# Side-chain swaps in a minibinder against a molybdopterin synthase subunit

Target, the molybdopterin synthase sulfur carrier subunit of Mycobacterium tuberculosis: MIKVNVLYFGAVREACDETPREEVEVQNGTDVGNLVDQLQQKYPRLRDHCQRVQMAVNQFIAPLSTVLGDGDEVAFIPQVAGG

Starting minibinder, 78 residues: MSEAEREEAIREFERLFGRVAEEEAEESGVSERTFYRLMRRPYLEAFEAKLREEGNGEAIVRRRIRLIIEYLEEFDAQ

Predicted structure:
Amino acid sequence: MIKVNVLYFGAVREACDETPREEVEVQNGTDVGNLVDQLQQKYPRLRDHCQRVQMAVNQFIAPLSTVLGDGDEVAFIPQVAGG
Amino acid sequence: MSEAEREEAIREFERLFGRVAEEEAEESGVSERTFYRLMRRPYLEAFEAKLREEGNGEAIVRRRIRLIIEYLEEFDAQ
Repeated sequence: MIKVNVLYFGAVREACDETPREEVEVQNGTDVGNLVDQLQQKYPRLRDHCQRVQMAVNQFIAPLSTVLGDGDEVAFIPQVAGG
Repeated sequence: MSEAEREEAIREFERLFGRVAEEEAEESGVSERTFYRLMRRPYLEAFEAKLREEGNGEAIVRRRIRLIIEYLEEFDAQ
């Protein structure tokens, strides 16, 4: 198991019970997409946002296939009101 | 392009997003510079949508968006 830090911004934060930042445990070999799937089960309303969010790992936009390491920072980049 | 138009575009952008950006960055433990680097695209898209909603023509929208892109690049360089 590894631990990653997840950041939630804007409407995504609202969908995650107003949580700005959270430590999440995942299996070794987990990629960003797997993490998103896991979090959708924890926060059902997150599902409404996941088709239109981008993800960042360690402050850089990253594809869903990016494999996560211990201590990585993963951010949900939401759409913002007005578009 | 006048300096007054640039200043007005920046003022409107900051009115819409500046305080929210500052608050969210602080709560998430990231710098405002990092926050805008991550959120640049969604904020630019939101600003563009707002400009179109206000009835601005395409030329004005493009010009205002270009001004904000330049502003964010200067902000990121600090």

The site combines nonpolar target residues, notably F9, I77, P78 and V80, with polar ones such as R13 and Q59. In binder helix 1, F17 touches target V80, E27 forms a salt bridge with target R13, and E24 and S28 hydrogen-bond to target G10 and R21, respectively. Helix 2 lays T34, F35, L38, M39, P42, Y43 and A46 across the target's nonpolar patch and Q59.

All structures and effects on binding are estimates from a structure prediction model, not measurements. Each step modifies the current lead, initially the starting design.

## The helix 2 face

With I10->V/T34->Q/L38->I/M39->Y, predicted affinity for the target falls sharply. In the lead, binder I10 has no steady contact, while T34 meets target Q59, L38 meets Q59 and I77, and M39 meets F9 and P78. The variant cannot be placed reliably. Branching near the backbone at 38 or a rigid ring at 39 may spoil the fit, but neither swap is tested alone.

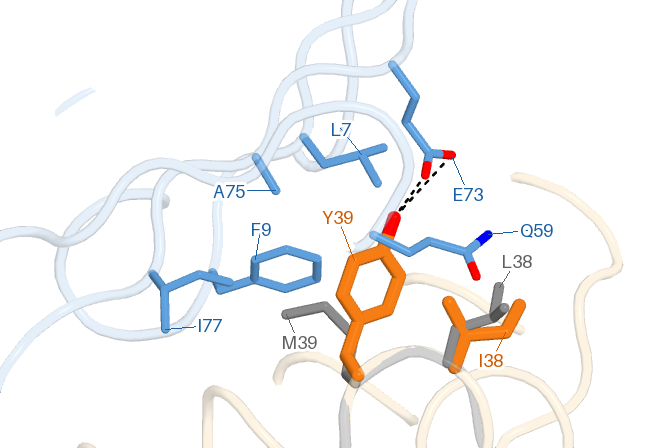
M39->Y and L38->I near target F9, Q59 and I77, with the old binder overlaid on the new pose, old side chains gray, new ones orange and target residues blue. Each close-up shows one of several predicted models, with close polar atoms joined by dashes; some don't hold up in repeat predictions, and the text doesn't count them.

For the R37->S/A46->Y variant, the computed strength of binding shrinks greatly. Binder R37 originally grazes target Q59 and F60, and A46 rests against target V80. No dependable binding mode emerges afterward. Tyrosine may be too large for the space alanine occupies, although losing the arginine could also matter. The starting design remains the lead.

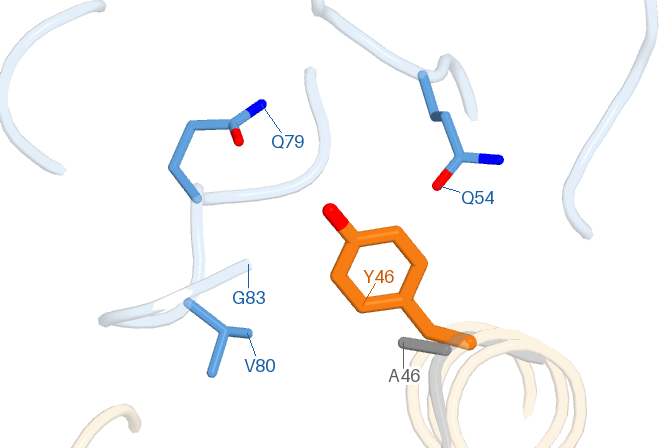
A46->Y near target Q54, Q79 and V80, with the old binder overlaid on the new pose.

## Helix 1 and the adjoining loop

The E3->R/E27->M mutant should bind the target more avidly than the current lead. Binder position 3 makes no steady contact in either form. At 27, the salt bridge to target R13 gives way to methionine packing against R13 and P20, while binder E24 takes over the charge pairing. The likely benefit is added nonpolar contact with a salt bridge still in place. Both swaps are carried forward.

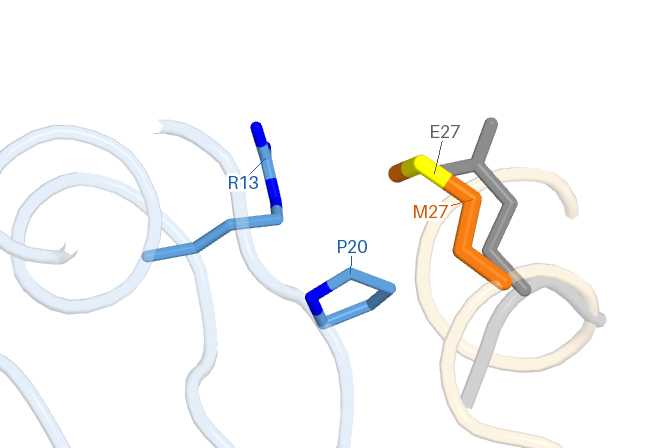
E27->M beside target R13 and P20.

For M1->P/E7->R/R19->K/S28->A, the predicted consequence for complex formation is a gain. Only position 28 engages the target, and alanine keeps both serine's contact with target F9 and its backbone hydrogen bond to R21. Binder L38 also reaches target A75. A methyl group plausibly suits the aromatic neighbor better than a hydroxyl does, though the other swaps may contribute. All four join the lead.

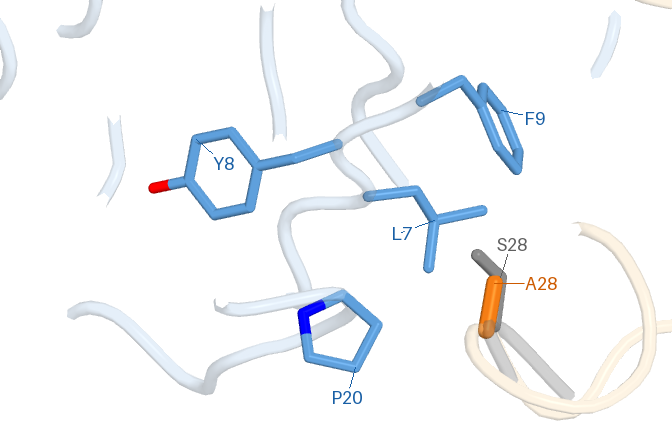
S28->A among target L7, Y8, F9 and P20.

The V30->I/E45->Q/D76->I variant is expected to bind the target better. In the binder's loop, V30 only brushes target L7 and R21, whereas the longer isoleucine settles against F9, as binder E24 now does too. Position 45 gives up marginal contact with target G82 and G83, and binder position 76 stays out of the interface. Fuller coverage of F9 is a reasonable explanation, and this variant becomes the lead.

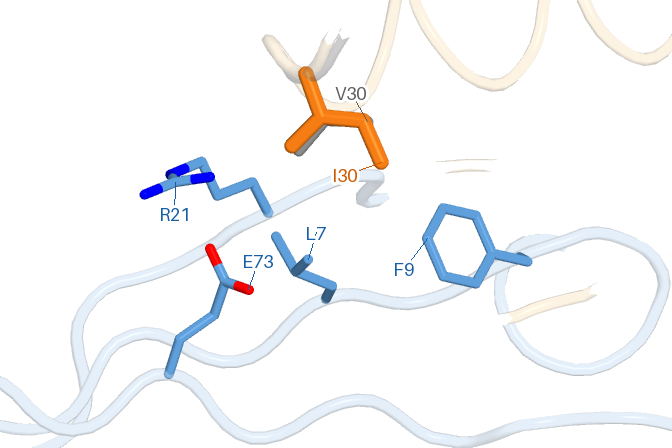
V30->I with target L7, F9, R21 and E73.

## Around binder positions 38 and 42

Relative to the current lead, L38->N/P42->W yields a far poorer predicted binder. Binder L38 sits among target F9, Q59, A75 and I77, and P42 lies against I77 and V80. The variant has no trustworthy docked arrangement. A polar amide in a largely nonpolar recess could be responsible, as could a bulky indole replacing compact proline.

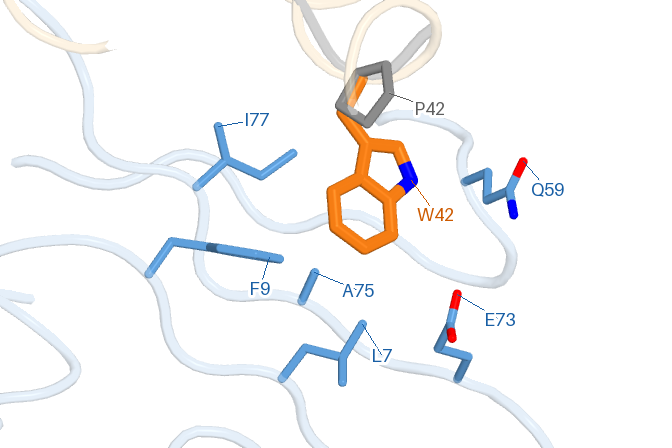
P42->W with target F9, Q59, A75 and I77, the old binder overlaid on the new pose.

With E26->R/T34->R/M39->Y/P42->R, modelled affinity drops steeply. Binder R26 stays clear of the target, but R34 keeps its contact with target Q59 and adds a salt bridge to target E73. Binder Y39 retains methionine's partners, reaches V80 and hydrogen-bonds to the P78 backbone. Binder R42 trades proline's packing on I77 and V80 for Q54, P78 and Q79, and bonds to the target backbone at R52 and I77.

These richer contacts do not explain the loss, although binder E24 does leave F9. Burying polar groups may cost more than the new bonds return.

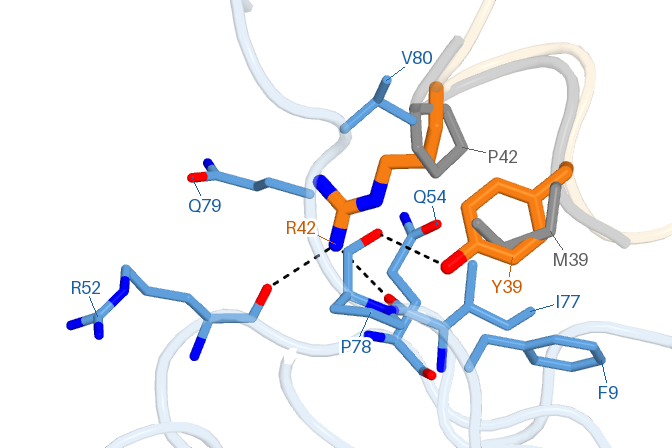
P42->R and M39->Y with target F9, R52, Q54, I77 and P78.

For the R37->Y/L38->H variant, predicted binding strength declines severely. Binder Y37 gains a hydrogen bond to the target Q59 backbone but loses arginine's contact with F60. H38 keeps leucine's partners except target A75. Contacts also shift elsewhere, with binder M27 leaving target R13 and E24 leaving F9. Polar histidine may be a poor substitute for leucine here, though its effect is not isolated.

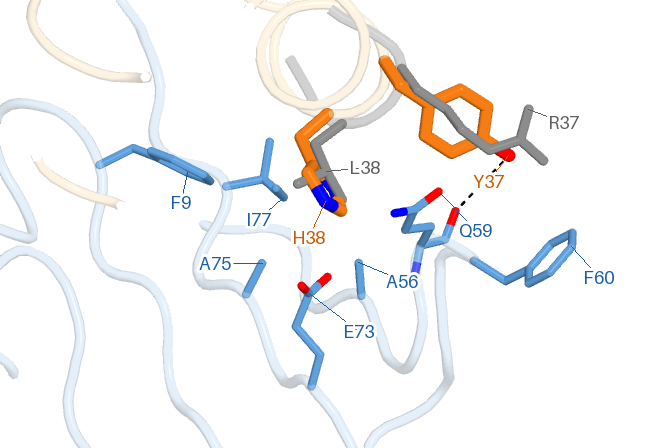
L38->H and R37->Y with target F9, Q59, F60, A75 and I77.

The P42->F/A46->Q mutant should bind about as well as the current lead. Binder F42 touches target P78 in place of I77 and V80, and Q46 loses alanine's hold on V80. Binder R41 and Q45 take up contact with V80, the latter also bonding to its backbone, which may compensate. A large residue at 42 thus appears tolerable in this setting, but the lead is unchanged.

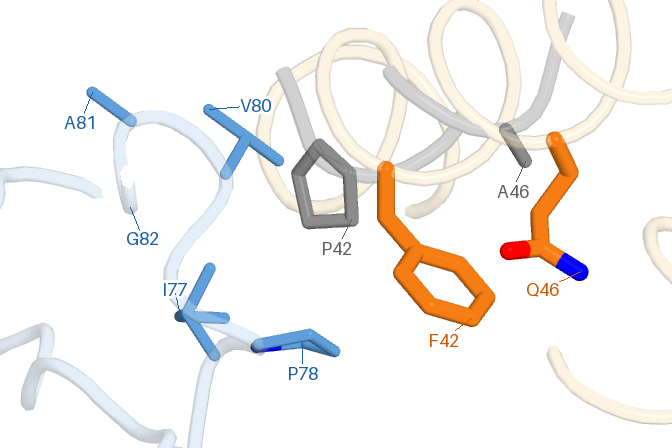
P42->F and A46->Q near target I77, P78 and V80.

For M27->F/P42->V, the computed effect on complex formation is a large loss. Binder F27 keeps target P20 but loses R13, and V42 contacts P78 rather than I77 and V80. New hydrogen bonds from binder R37 and R41 accompany lost packing by E24, L38 and M39. The similar contact shift at 42 in the preceding step casts some suspicion on F27, without clearing valine.

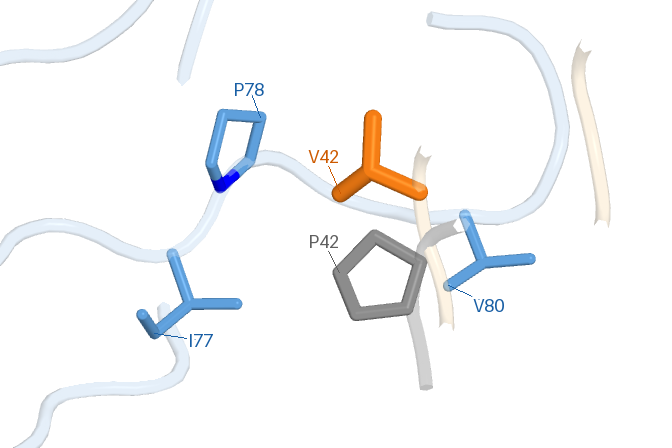
P42->V beside target I77, P78 and V80.

## The end of helix 1

The M27->I/A28->V variant probably binds the target worse, according to the model. Binder I27 holds target R13 but no longer reaches P20. V28 keeps alanine's interactions and adds target L7, while binder E24 loses F9. Both new residues branch close to the backbone, which helices tend to disfavor, so local strain may compound the shorter reach at 27.

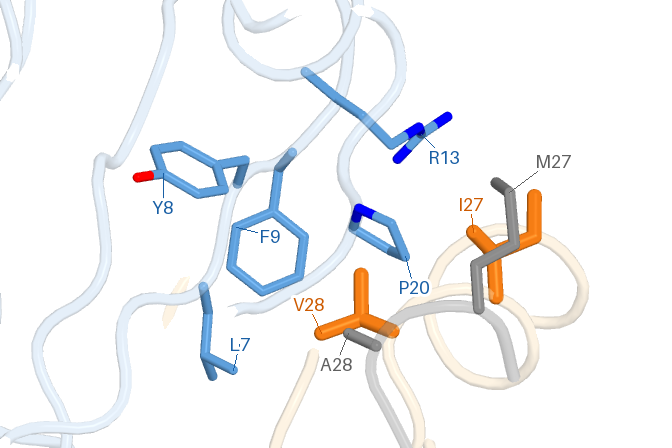
A28->V and M27->I with target L7, F9, R13 and P20.

Relative to the current lead, M27->L/A28->P/P42->H/I76->E is predicted to make a much weaker binder. The lead uses M27 against target R13 and P20, A28 against F9 and R21, and P42 against I77 and V80, while its I76 has no steady partner. The variant's placement is too uncertain to assign contacts. Proline lacks a backbone NH and may distort helix 1, but the other swaps cannot be excluded.

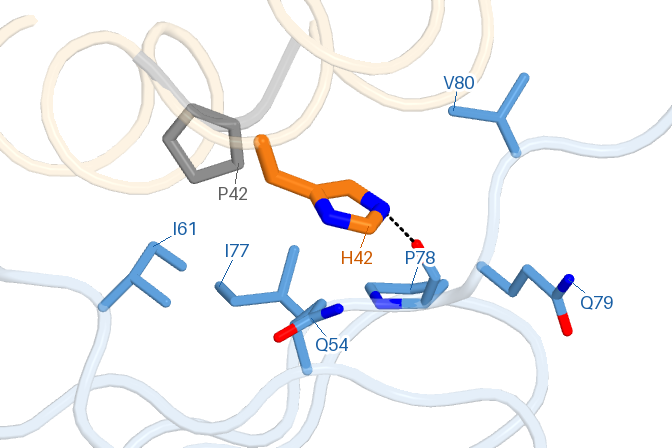
P42->H near target Q54, I77 and V80, with the old binder overlaid on the new pose.

## Outer positions and the middle of helix 2

With E32->L/R66->A/F75->I, predicted affinity stays about where it is. These binder positions, in helices 2 and 3, make no lasting target contact before or after. Binder L16 and F17 pick up the target's terminal G83, apparently to little effect, and the swaps are not retained.

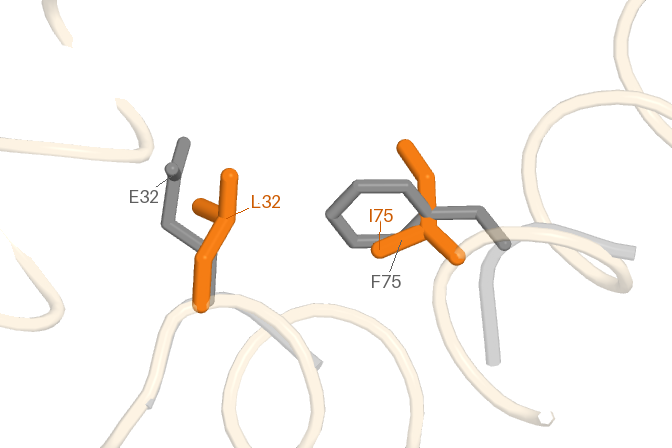
E32->L and F75->I, with no target residue near enough to draw.

For the V20->T/E23->S/E73->R variant, the modelled strength of binding persists at roughly the same level. All three binder positions remain outside the interface, which may explain their tolerance of altered polarity and charge. Binder A49 gains target G82 while T34 loses Q59. The lead stands.

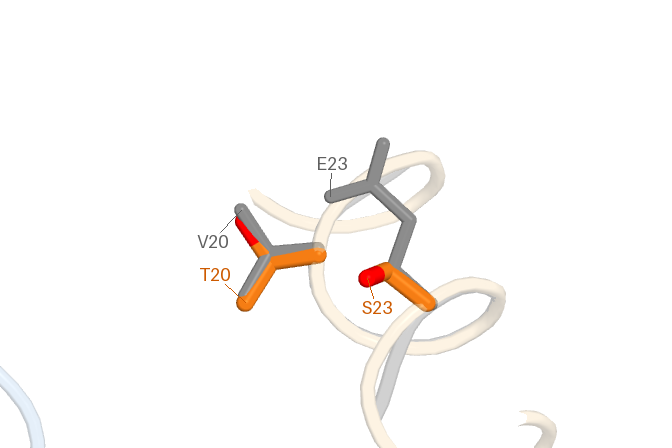
V20->T and E23->S, with no target residue within drawing range.

The L38->A/M39->Y/K50->Y mutant should bind far less avidly than the current lead. Binder L38 and M39 jointly cover target F9 and I77, whereas K50 only skims G82 and G83. The model finds no convincing complex for the variant. Alanine may leave a cavity and tyrosine may fit less readily than flexible methionine, but their effects cannot be separated.

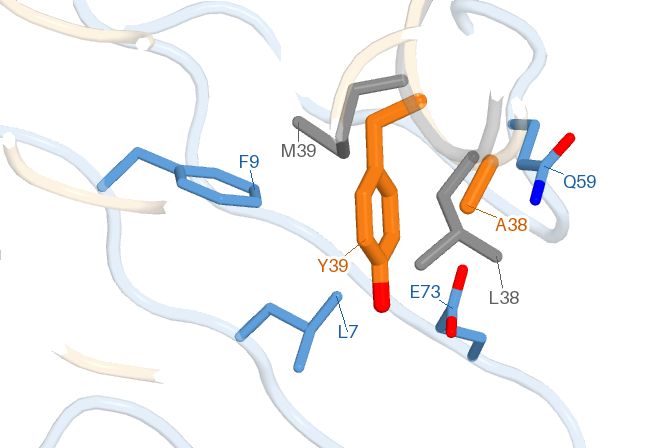
L38->A and M39->Y near target L7, F9 and Q59, with the old binder overlaid on the new pose.

## The assembled interface

The best design is the lead from the fifth step, carrying M1->P/E3->R/E7->R/R19->K/E27->M/S28->A/V30->I/E45->Q/D76->I. It is predicted to bind far better than the starting design, and its interface is modelled with confidence.

Final sequence: PSRAERREAIREFERLFGKVAEEEAEMAGISERTFYRLMRRPYLQAFEAKLREEGNGEAIVRRRIRLIIEYLEEFIAQ

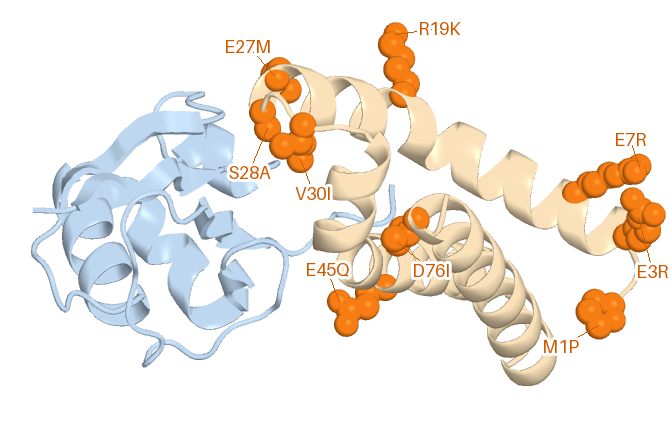
The whole final complex, with the target pale blue, the binder pale orange and side chains that differ from the start as orange spheres.

The predictions favor a binder that surrounds target F9 with nonpolar side chains: small alanine at 28, isoleucine at 30, phenylalanine at 35, leucine at 38 and methionine at 39. Alongside, they favor flexible methionine at 27, spanning target R13 and P20, with glutamate at 24 supplying the salt bridge. Binder T34 and R37 cover target Q59, while compact P42 and A46 join aromatic Y43 around target V80. The roles of E24, F35 and Y43 rest on contacts alone, since these residues are never swapped.

The predictions argue most consistently against replacing L38 or placing tyrosine at 39, although these swaps always come with others. Variants with phenylalanine or branched residues at 27, or valine or proline at 28, also fare worse. Proline is the safest choice at 42, where only phenylalanine, paired with Q46, holds level. Swaps confined to outer positions change little, and extra hydrogen bonds or salt bridges do not ensure stronger predicted binding when the nonpolar packing is altered.